# Editing a nanobody against fumarase D

The target is fumarase D from Enterobacterales, a small, largely helical protein. Fumarases interconvert fumarate and malate. The sequence used here may be one domain of the full protein.

Target sequence: MDYENNEEEAAMLANAIGIAVVRLIANGVTISRDNLSDELERTRRELGNVIGKAVNRDAAQLVRRGK

The binder is a nanobody, a single antibody domain that reaches its target mainly through three loops: CDR1, CDR2 and CDR3.

Starting nanobody: QVQLQESGGGLVQAGGSLRLSCAASGTIDSDNVMGWYRQAPGKERELVAGIVPDDDTFYADSVKGRFTISRDNAKNTVYLQMNSLKPEDTAVYYCAVSPFFLRLLGGSNVYWGQGTQVTVSS

Co-folded model of the target and the binder:
């Protein structure tokens, strides 16, 4: 039960991070912690639904706290 | 360990106002998402409002325009200003805190307060 919730949560976060990376590459922007977290927060601000906002906000937090 | 203390509940006539407060203490930082849930008798606990550290807010449709959530990061305190109260707003209101926005929205793996009763008489 916790495993399934963690897996679904992780999949949503991974999808958001992956899309952000693809966008950085497409725009010729260096893939870095700062650029990735900024892209995720930009996506959060553009989205009109609360789930999408939450996914991208949590993903940006994970990227910022990663080493 | 996070401890949450709600206050500000009570009895009020329809059309009246109340302001709820929830002070967080313990191992907490400014990155937490905070919000309010409520549970009426015989109903499931439902999300009312939430606030993200950069002050982005969200509300249930049933309270939009009437309730306002705000926070004081220095005091780790979240507030819910409830205006134009209706009898259907009667419920126990619970403060909720999480480092993750998704968990606050889902109401799982969050820190909960003990609840404060709000009763709106007609």
């Amino acid at each position: 039960m916790d495993y399934e919730n963690n897996e679904e949560e992780a999949a949503m976060l991974a999808n958001a991070i992956g899309i952000a990376v693809v966008r950085l590459i497409a725009n010729g922007v260096t893939i870095s912690r700062d650029n990735l977290s900024d892209e995720l927060e930009r996506t959060r601000r553009e989205l009109g639904n609360v789930i999408g906002k939450a996914v991208n906000r949590d993903a940006a937090q994970l990227v910022r706290r990663g080493k | 360990q996070v401890q949450l203390q709600e206050s500000g509940g009570g009895l009020v006539q329809a059309g009246g106002s109340l302001r709820l407060s929830c002070a967080a203490s313990g191992t907490i930082d400014s990155d937490n998402v905070m919000g309010w849930y409520r549970q009426a008798p015989g109903k499931e606990r439902e999300l009312v409002a939430g606030i993200v550290p950069d002050d982005d807010t969200f509300y249930a449709d049933s309270v939009k325009g009437r309730f306002t959530i705000s926070r004081d990061n220095a005091k780790n305190t979240v507030y819910l200003q409830m205006n134009s109260l209706k009898p259907e707003d009667t419920a126990v209101y619970y403060c909720a805190v999480s480092p993750f926005f998704l968990r606050l929205l889902g109401g799982s793996n969050v820190y909960w307060g003990q609840g404060t009763q709000v009763t709106v008489s007609s």

Residues are numbered sequentially along each chain. The site is mostly helical surface with mixed chemistry. The target's R44, R45, K53, R57 and R65 make much of it basic, E9 and D58 add acidic spots, and L13, V50, I51, A54, V55 and L62 offer greasy patches. Everything below, structures and effects on binding alike, is computed from models and has not been tested in the lab.

Each design changes the working design, which is the best one so far by prediction.

## P99T + F100Y + L102R

Q: Does P99T + F100Y + L102R, all in CDR3, confer improved recognition of the target?

A: No, recognition is predicted to worsen by a large margin, so the starting nanobody remains the working design. There, P99 makes a backbone hydrogen bond to the target's R57, F100 packs on D58, and L102 nestles against M12, A54 and V55 while its backbone bonds to D58. With the edits, the model finds no placement it trusts. A likely contributor is L102R, which puts a charge where a greasy side chain was buried, but the three edits aren't separated.

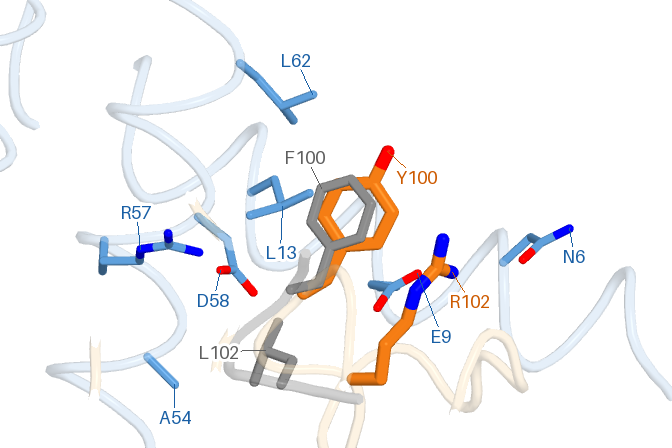
The binder's L102R and F100Y edits near target residues E9, L13, A54, R57 and D58, with old side chains gray, new ones orange and the target's residues blue, laid onto the earlier design's pose. The close-ups each come from a single predicted structure, whose polar contacts are dashed; some don't hold up in repeat predictions, and the text doesn't count them.

## D54N + F58L + L105F

Q: I am working through a panel of designs and would really appreciate your view: does D54N + F58L + L105F make the binder stick better to the target?

A: No, it is predicted to make binding much worse, and the working design stands. In CDR2, D54 pairs its charge with the target's R44, and F58 packs on V50. In CDR3, L105 covers V50 and I51. The edited binder has no reliable modeled position. Asparagine is neutral, so D54N gives up the charge pairing with R44, which may be part of the problem. The other two edits could matter as much.

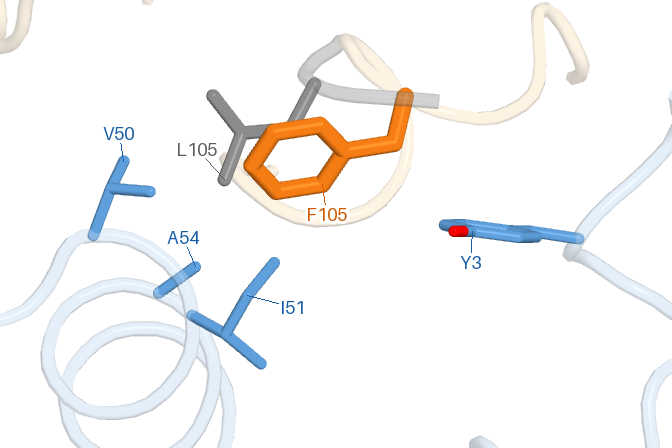
The binder's L105F edit beside target residues Y3, V50, I51 and A54.

## F58L + F101E + R103F

Q: Would F58L + F101E + R103F strengthen how the binder grips the target?

A: No, the grip is predicted to weaken greatly, and nothing is carried forward. F58 in CDR2 again starts out packed on the target's V50. In CDR3, F101 spreads over V50, K53, A54 and R57 with a backbone hydrogen bond to D58, while R103 forms a salt bridge with E9. The model can't place the new version with confidence. One plausible reason is that F101E swaps a broad greasy contact for a charge, though the edits came together.

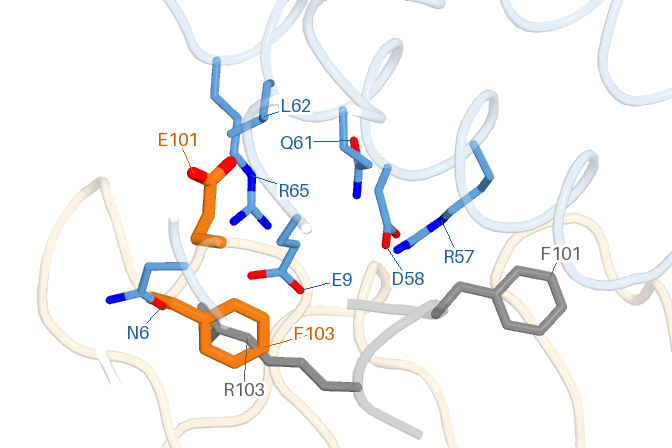
The binder's F101E and R103F edits near target residues E9, R57, D58 and R65, laid onto the earlier design's pose.

## V52L + P99L + S108R

Q: Does binding survive V52L + P99L + S108R intact?

A: Yes, and it is predicted to improve, so all three edits join the working design. In CDR2, V52 only grazes the target's R44 and R57, whereas L52 packs on both. In CDR3, L99 keeps the backbone hydrogen bond to R57 and adds packing on R65. R108, where serine had no steady contact, comes near D2. L102 gains E9 but loses M12, and L105 loses I51. The larger leucines probably help by covering more of the arginine side chains.

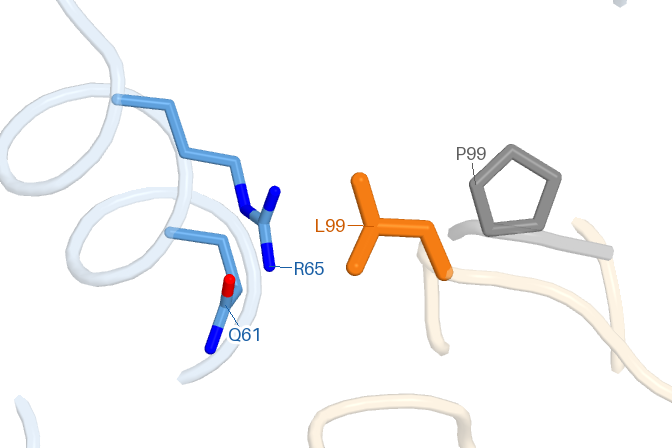
The binder's P99L edit beside target residues Q61 and R65.

## L52F + L99M + R108I

Q: Does L52F + L99M + R108I compromise recognition of the target?

A: Yes, recognition is predicted to be badly compromised, and the working design is unchanged. The edited positions themselves look healthy: F52 keeps the target's R44 and R57 and adds K53, and M99 holds both of its contacts. I108 loses only a faint touch on D2. The damage shows elsewhere, as D31 loses its salt bridge with R65 and F101 comes off V50 and K53. New contacts from V33, F100 and R103 don't appear to compensate. Which edit causes this is unclear.

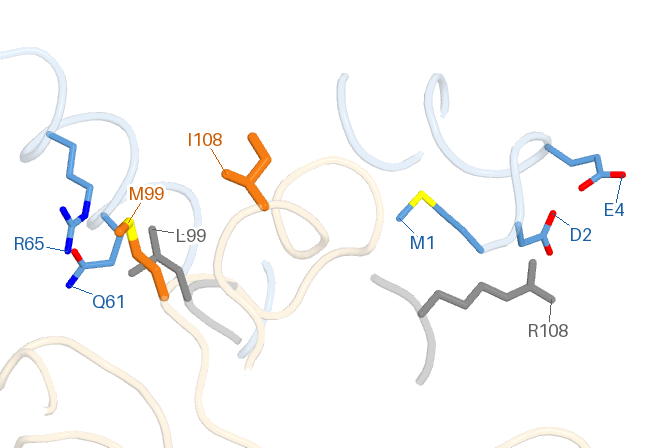
The binder's L99M and R108I edits near target residues M1, D2, E4, Q61 and R65.

## P53D + D54P + L99P

Q: Does P53D + D54P + L99P confer improved recognition of the target?

A: No, recognition is predicted to worsen sharply, and the edits are dropped. In CDR2, P53 merely brushes the target's R57, while D54 forms salt bridges with R44 and R45. In CDR3, L99 bonds to R57 through its backbone and packs on R65. No trustworthy pose emerges after the edits. Proline carries no charge, so D54P removes a partner for two arginines. P53D supplies a new acid next door, but in this combination it doesn't rescue the design.

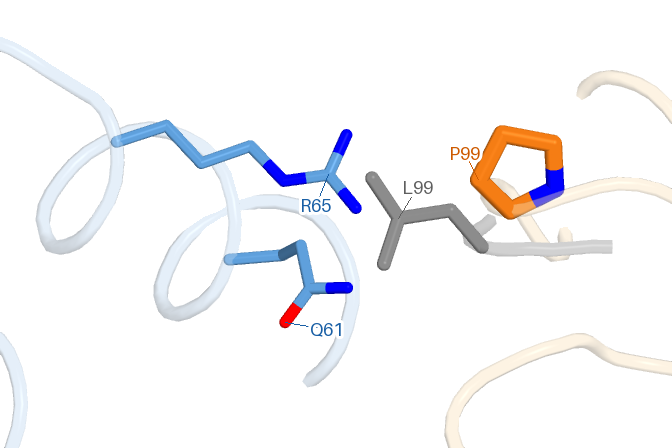
The binder's L99P edit beside target residues Q61 and R65.

## D29T + L52I + F100L

Q: Here is another from the panel, and I'd value your view: does D29T + L52I + F100L make the binder stick better to the target?

A: No, binding is predicted to become much worse, so the working design stays. T29 in CDR1 loses the salt bridge D29 made with the target's R65. I52 in CDR2 holds R44 but lets go of R57, and L100 in CDR3 keeps D58 but not L62. D31, L99 and L102 also each lose a packing contact. The likeliest reading is many small losses plus one lost charge pair, with no single culprit identified.

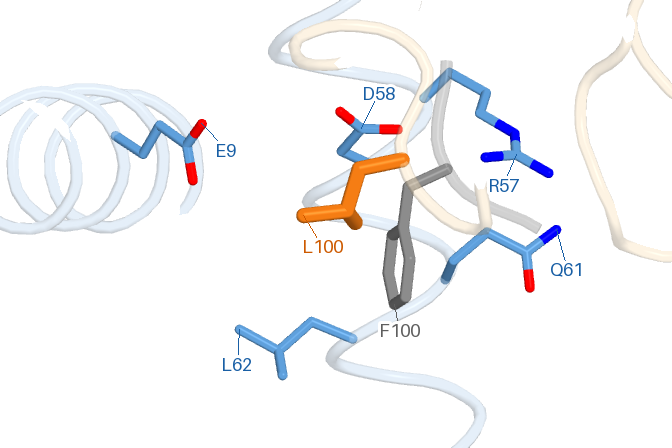
The binder's F100L edit near target residues E9, R57, D58, Q61 and L62.

## R103E + L104I

Q: Would R103E + L104I, both in CDR3, strengthen how the binder grips the target?

A: Yes, it is predicted to strengthen binding, and both edits are kept. The contacts don't explain why. In the working design R103 only skims the target's M1, and E103 touches nothing steadily. Position 104 has no steady contact before or after. D31 even loses its salt bridge with R65.

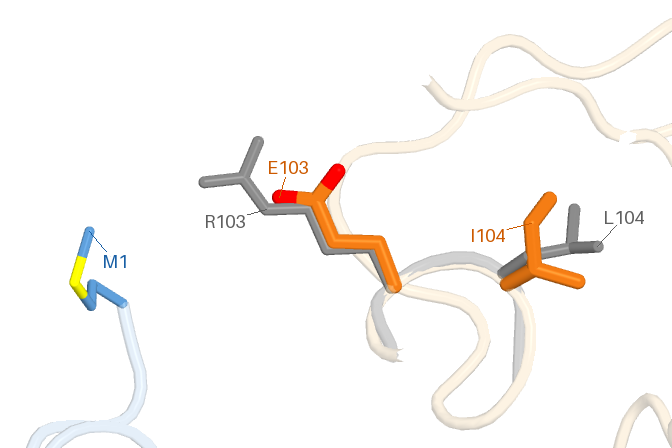
The binder's R103E and L104I edits near target residue M1.

## P53W + D54W

Q: Does binding survive P53W + D54W intact?

A: No, it is predicted to weaken, and the working design is kept. The binder also settles in a different pose. There, W54 in CDR2 packs on the target's M12, A16, L47, N49, G52 and V55, and W53 just reaches I51. What disappears is D54's pairing with R44 and R45. Tryptophan is large and greasy, so it probably favors the new surface, but that extra packing doesn't make up for the old arrangement.

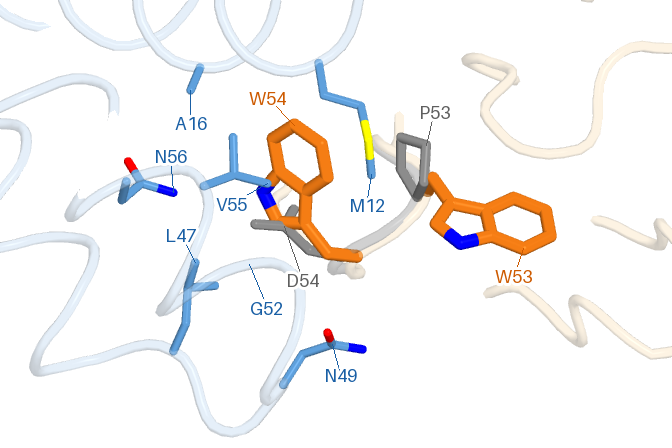
The binder's D54W and P53W edits near target residues M12, A16, L47, N49, G52 and V55, with the old binder laid onto the new pose.

## L52F + D54I + D56A

Q: Does L52F + D54I + D56A, all in CDR2, compromise recognition of the target?

A: Yes, recognition is predicted to be severely compromised, and none of the edits is retained. In the working design L52 packs on the target's R44, D54 forms salt bridges with R44 and R45, and D56 does the same with R44 and K53. The edited loop leaves the model without a dependable pose. Removing two acids that face a basic patch is the probable weakness, though L52F changes at the same time.

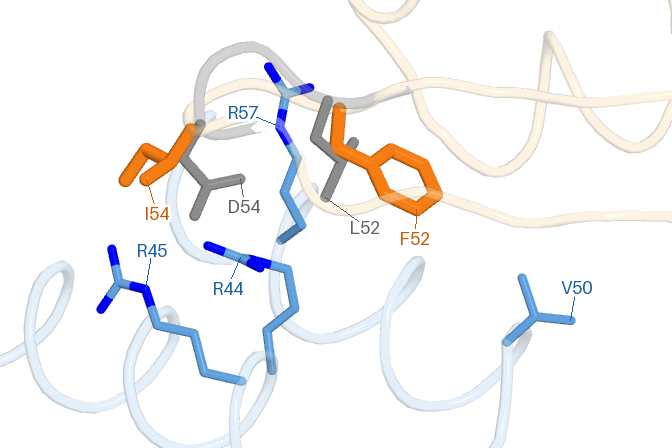
The binder's D54I and L52F edits near target residues R44, R45, V50 and R57, laid onto the earlier design's pose.

## P53D + D56L + F101V

Q: Does P53D + D56L + F101V confer improved recognition of the target?

A: Yes, recognition is predicted to improve, and all three edits enter the working design. In CDR2, D53 forms a salt bridge with the target's R44, and L56 replaces D56's charge pairs by packing on R44, K53 and R57. The neighboring D55 now pairs with R44 and K53 and packs on R45, while D54 loses its bridge to R44 and L52 its packing there. In CDR3, V101 keeps A54 and the backbone bond to D58 but gives up V50, K53 and R57. The gain plausibly reflects acids still facing the basic patch, from new positions.

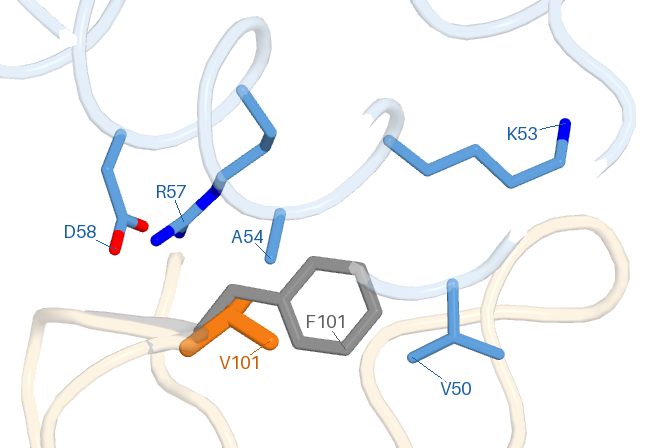
The binder's F101V edit near target residues V50, K53, A54, R57 and D58.

## L52G + L99I

Q: One more where your view would help: does L52G + L99I make the binder stick better to the target?

A: No, it is predicted to make binding far worse, and the working design holds. I99 in CDR3 preserves both of L99's contacts, the backbone bond to the target's R57 and the packing on R65. G52 in CDR2 loses L52's packing on R57. D53 and V101 pick up R57 instead, while D55 loses R45. Glycine has no side chain to pack with, so L52G is the likelier cause, though not a proven one.

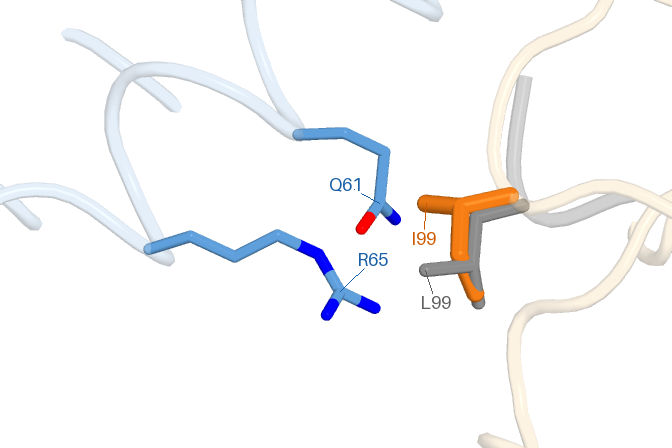
The binder's L99I edit beside target residues Q61 and R65.

## D29E + D31L + R108W

Q: Would D29E + D31L + R108W strengthen how the binder grips the target?

A: No, the grip is predicted to weaken drastically, so these edits go no further. In CDR1, D29 has no steady contact by this stage, and D31 offers a backbone hydrogen bond to the target's R57. In CDR3, R108 now forms a salt bridge with E9. The model loses confidence in where the edited binder sits. Tryptophan can't replace arginine's charge opposite E9, which may contribute, but the edits aren't tested apart.

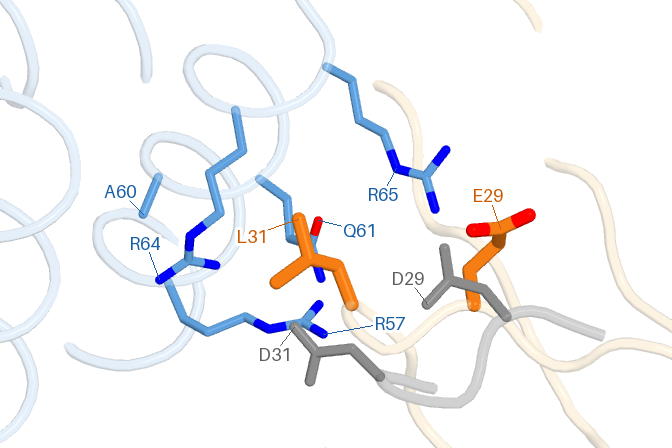
The binder's D31L and D29E edits near target residues R57, A60, Q61, R64 and R65, laid onto the earlier design's pose.

## D55E + F100Y + R108S

Q: Does binding survive D55E + F100Y + R108S intact?

A: No, it is predicted to weaken, and the working design is unchanged. E55 in CDR2 barely meets the target's R45 and K53, where D55 had salt bridges with R44 and K53. In CDR3, Y100 keeps D58 and Q61 but loses L62, and S108 drops the salt bridge with E9. L102 gains L13. Lost charge pairing at both ends of the interface is the probable reason. Glutamate has the same charge as aspartate, but its extra length doesn't seem to suit this spot.

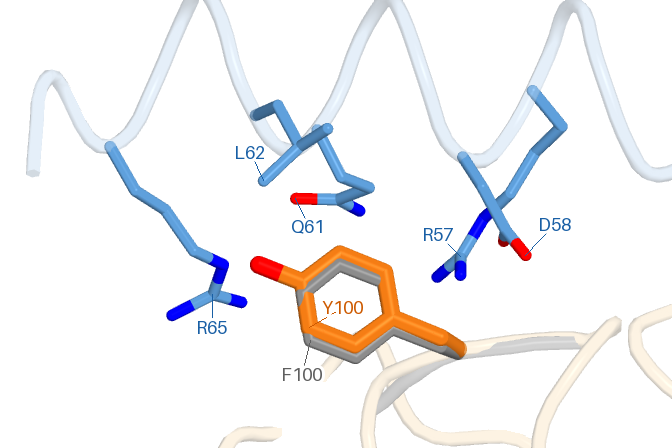
The binder's F100Y edit near target residues R57, D58, Q61, L62 and R65.

## D29L + L102T

Q: Does D29L + L102T compromise recognition of the target?

A: Yes, recognition is predicted to be heavily compromised, and neither edit is adopted. Position 29 in CDR1 has no steady contact either way. In CDR3, T102 keeps the target's A54 and D58, along with the backbone bond to D58, and even adds a side-chain hydrogen bond there. It loses E9 and V55. Threonine is smaller and more polar than leucine, so reduced greasy coverage is a reasonable explanation.

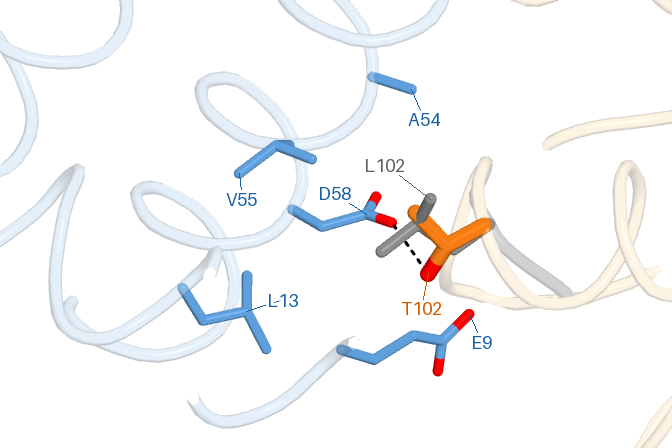
The binder's L102T edit near target residues E9, L13, A54, V55 and D58.

## V101S + L105F

Q: Does V101S + L105F, both in CDR3, confer improved recognition of the target?

A: No, recognition is predicted to worsen greatly, and the working design stays put. S101 retains V101's contacts with the target's A54 and D58 and adds a side-chain hydrogen bond to D58. F105 shifts from V50 to I51 and A54. Around them, L102 trades A54 and D58 for L13, D55 loses R45, and R108 gains a hydrogen bond to N6. The bulkier phenylalanine may be crowding L102 off its place, but V101S could also play a part.

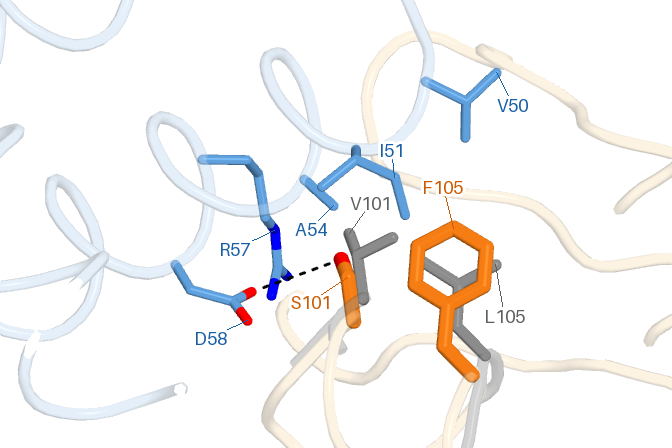
The binder's V101S and L105F edits near target residues V50, I51, A54, R57 and D58.

## D31N + F100E + L105I

Q: A last opinion, if you would: does D31N + F100E + L105I make the binder stick better to the target?

A: No, it is predicted to make binding much worse, and the edits are set aside. N31 in CDR1 keeps its backbone bond to the target's R57 and adds side-chain hydrogen bonds to R57 and Q61. In CDR3, E100 still packs on D58 but loses Q61 and L62, I105 only lightly meets V50, I51 and A54, and L99 comes off R65. E100 also brings a negative charge close to E9 and D58, and that repulsion is a likely cost.

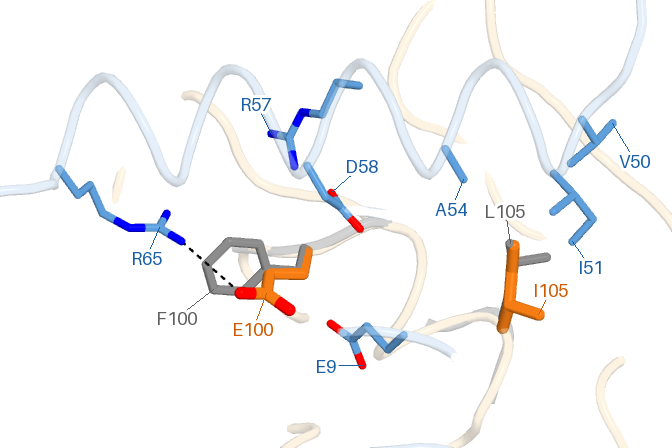
The binder's F100E and L105I edits near target residues E9, V50, I51, A54, R57, D58 and R65.

## The best design overall

The best prediction belongs to the working design set by P53D + D56L + F101V, which also carries V52L, P99L, S108R, R103E and L104I. It is predicted to bind far better than the starting nanobody, with a confident modeled interface.

Final sequence: QVQLQESGGGLVQAGGSLRLSCAASGTIDSDNVMGWYRQAPGKERELVAGILDDDLTFYADSVKGRFTISRDNAKNTVYLQMNSLKPEDTAVYYCAVSLFVLEILGGRNVYWGQGTQVTVSS

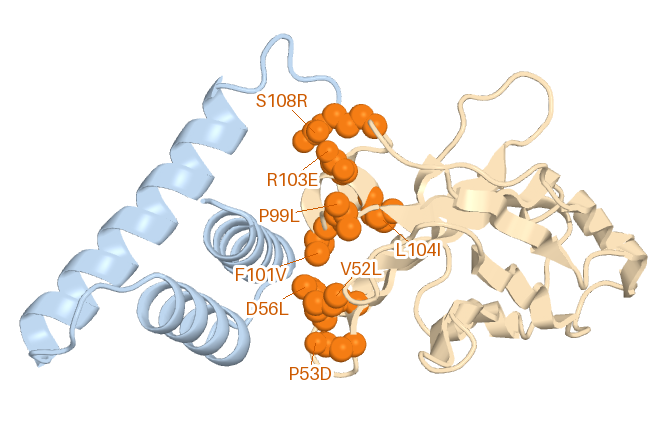
The whole final complex, with the target in pale blue, the binder in pale orange and the side chains that differ from the start as orange spheres.

## What this target wants from a binder

Every design here combines edits, so these lessons are what the predictions favor, not isolated effects.

The target's basic patch favors acids in CDR2. In the final model, D53 and D55 pair with R44 and K53, and swapping D55 for the longer glutamate coincides with losing those bridges. Between and beside the acids, leucines at 52 and 56 lie against the arginines and lysine. Phenylalanine, isoleucine and glycine at 52 all appear in weaker designs. F58 covers V50, and both designs with leucine there fare badly.

CDR3 needs mostly greasy side chains. L99 packs on R65, F100 on D58, Q61 and L62, V101 on A54, L102 on A54 and V55, and L105 on V50. Position 99 tolerates several side chains without losing its backbone bond to R57. Position 102 looks less forgiving, since arginine and threonine both sit in much weaker designs, as do phenylalanine and isoleucine at 105. At 108, arginine suits E9.

The things to avoid are a negative charge at 100, close to E9 and D58, and the loss of acids facing the basic patch without replacements nearby. An added hydrogen bond is no guarantee either: threonine at 102, serine at 101 and asparagine at 31 each gain one in designs predicted to bind much worse.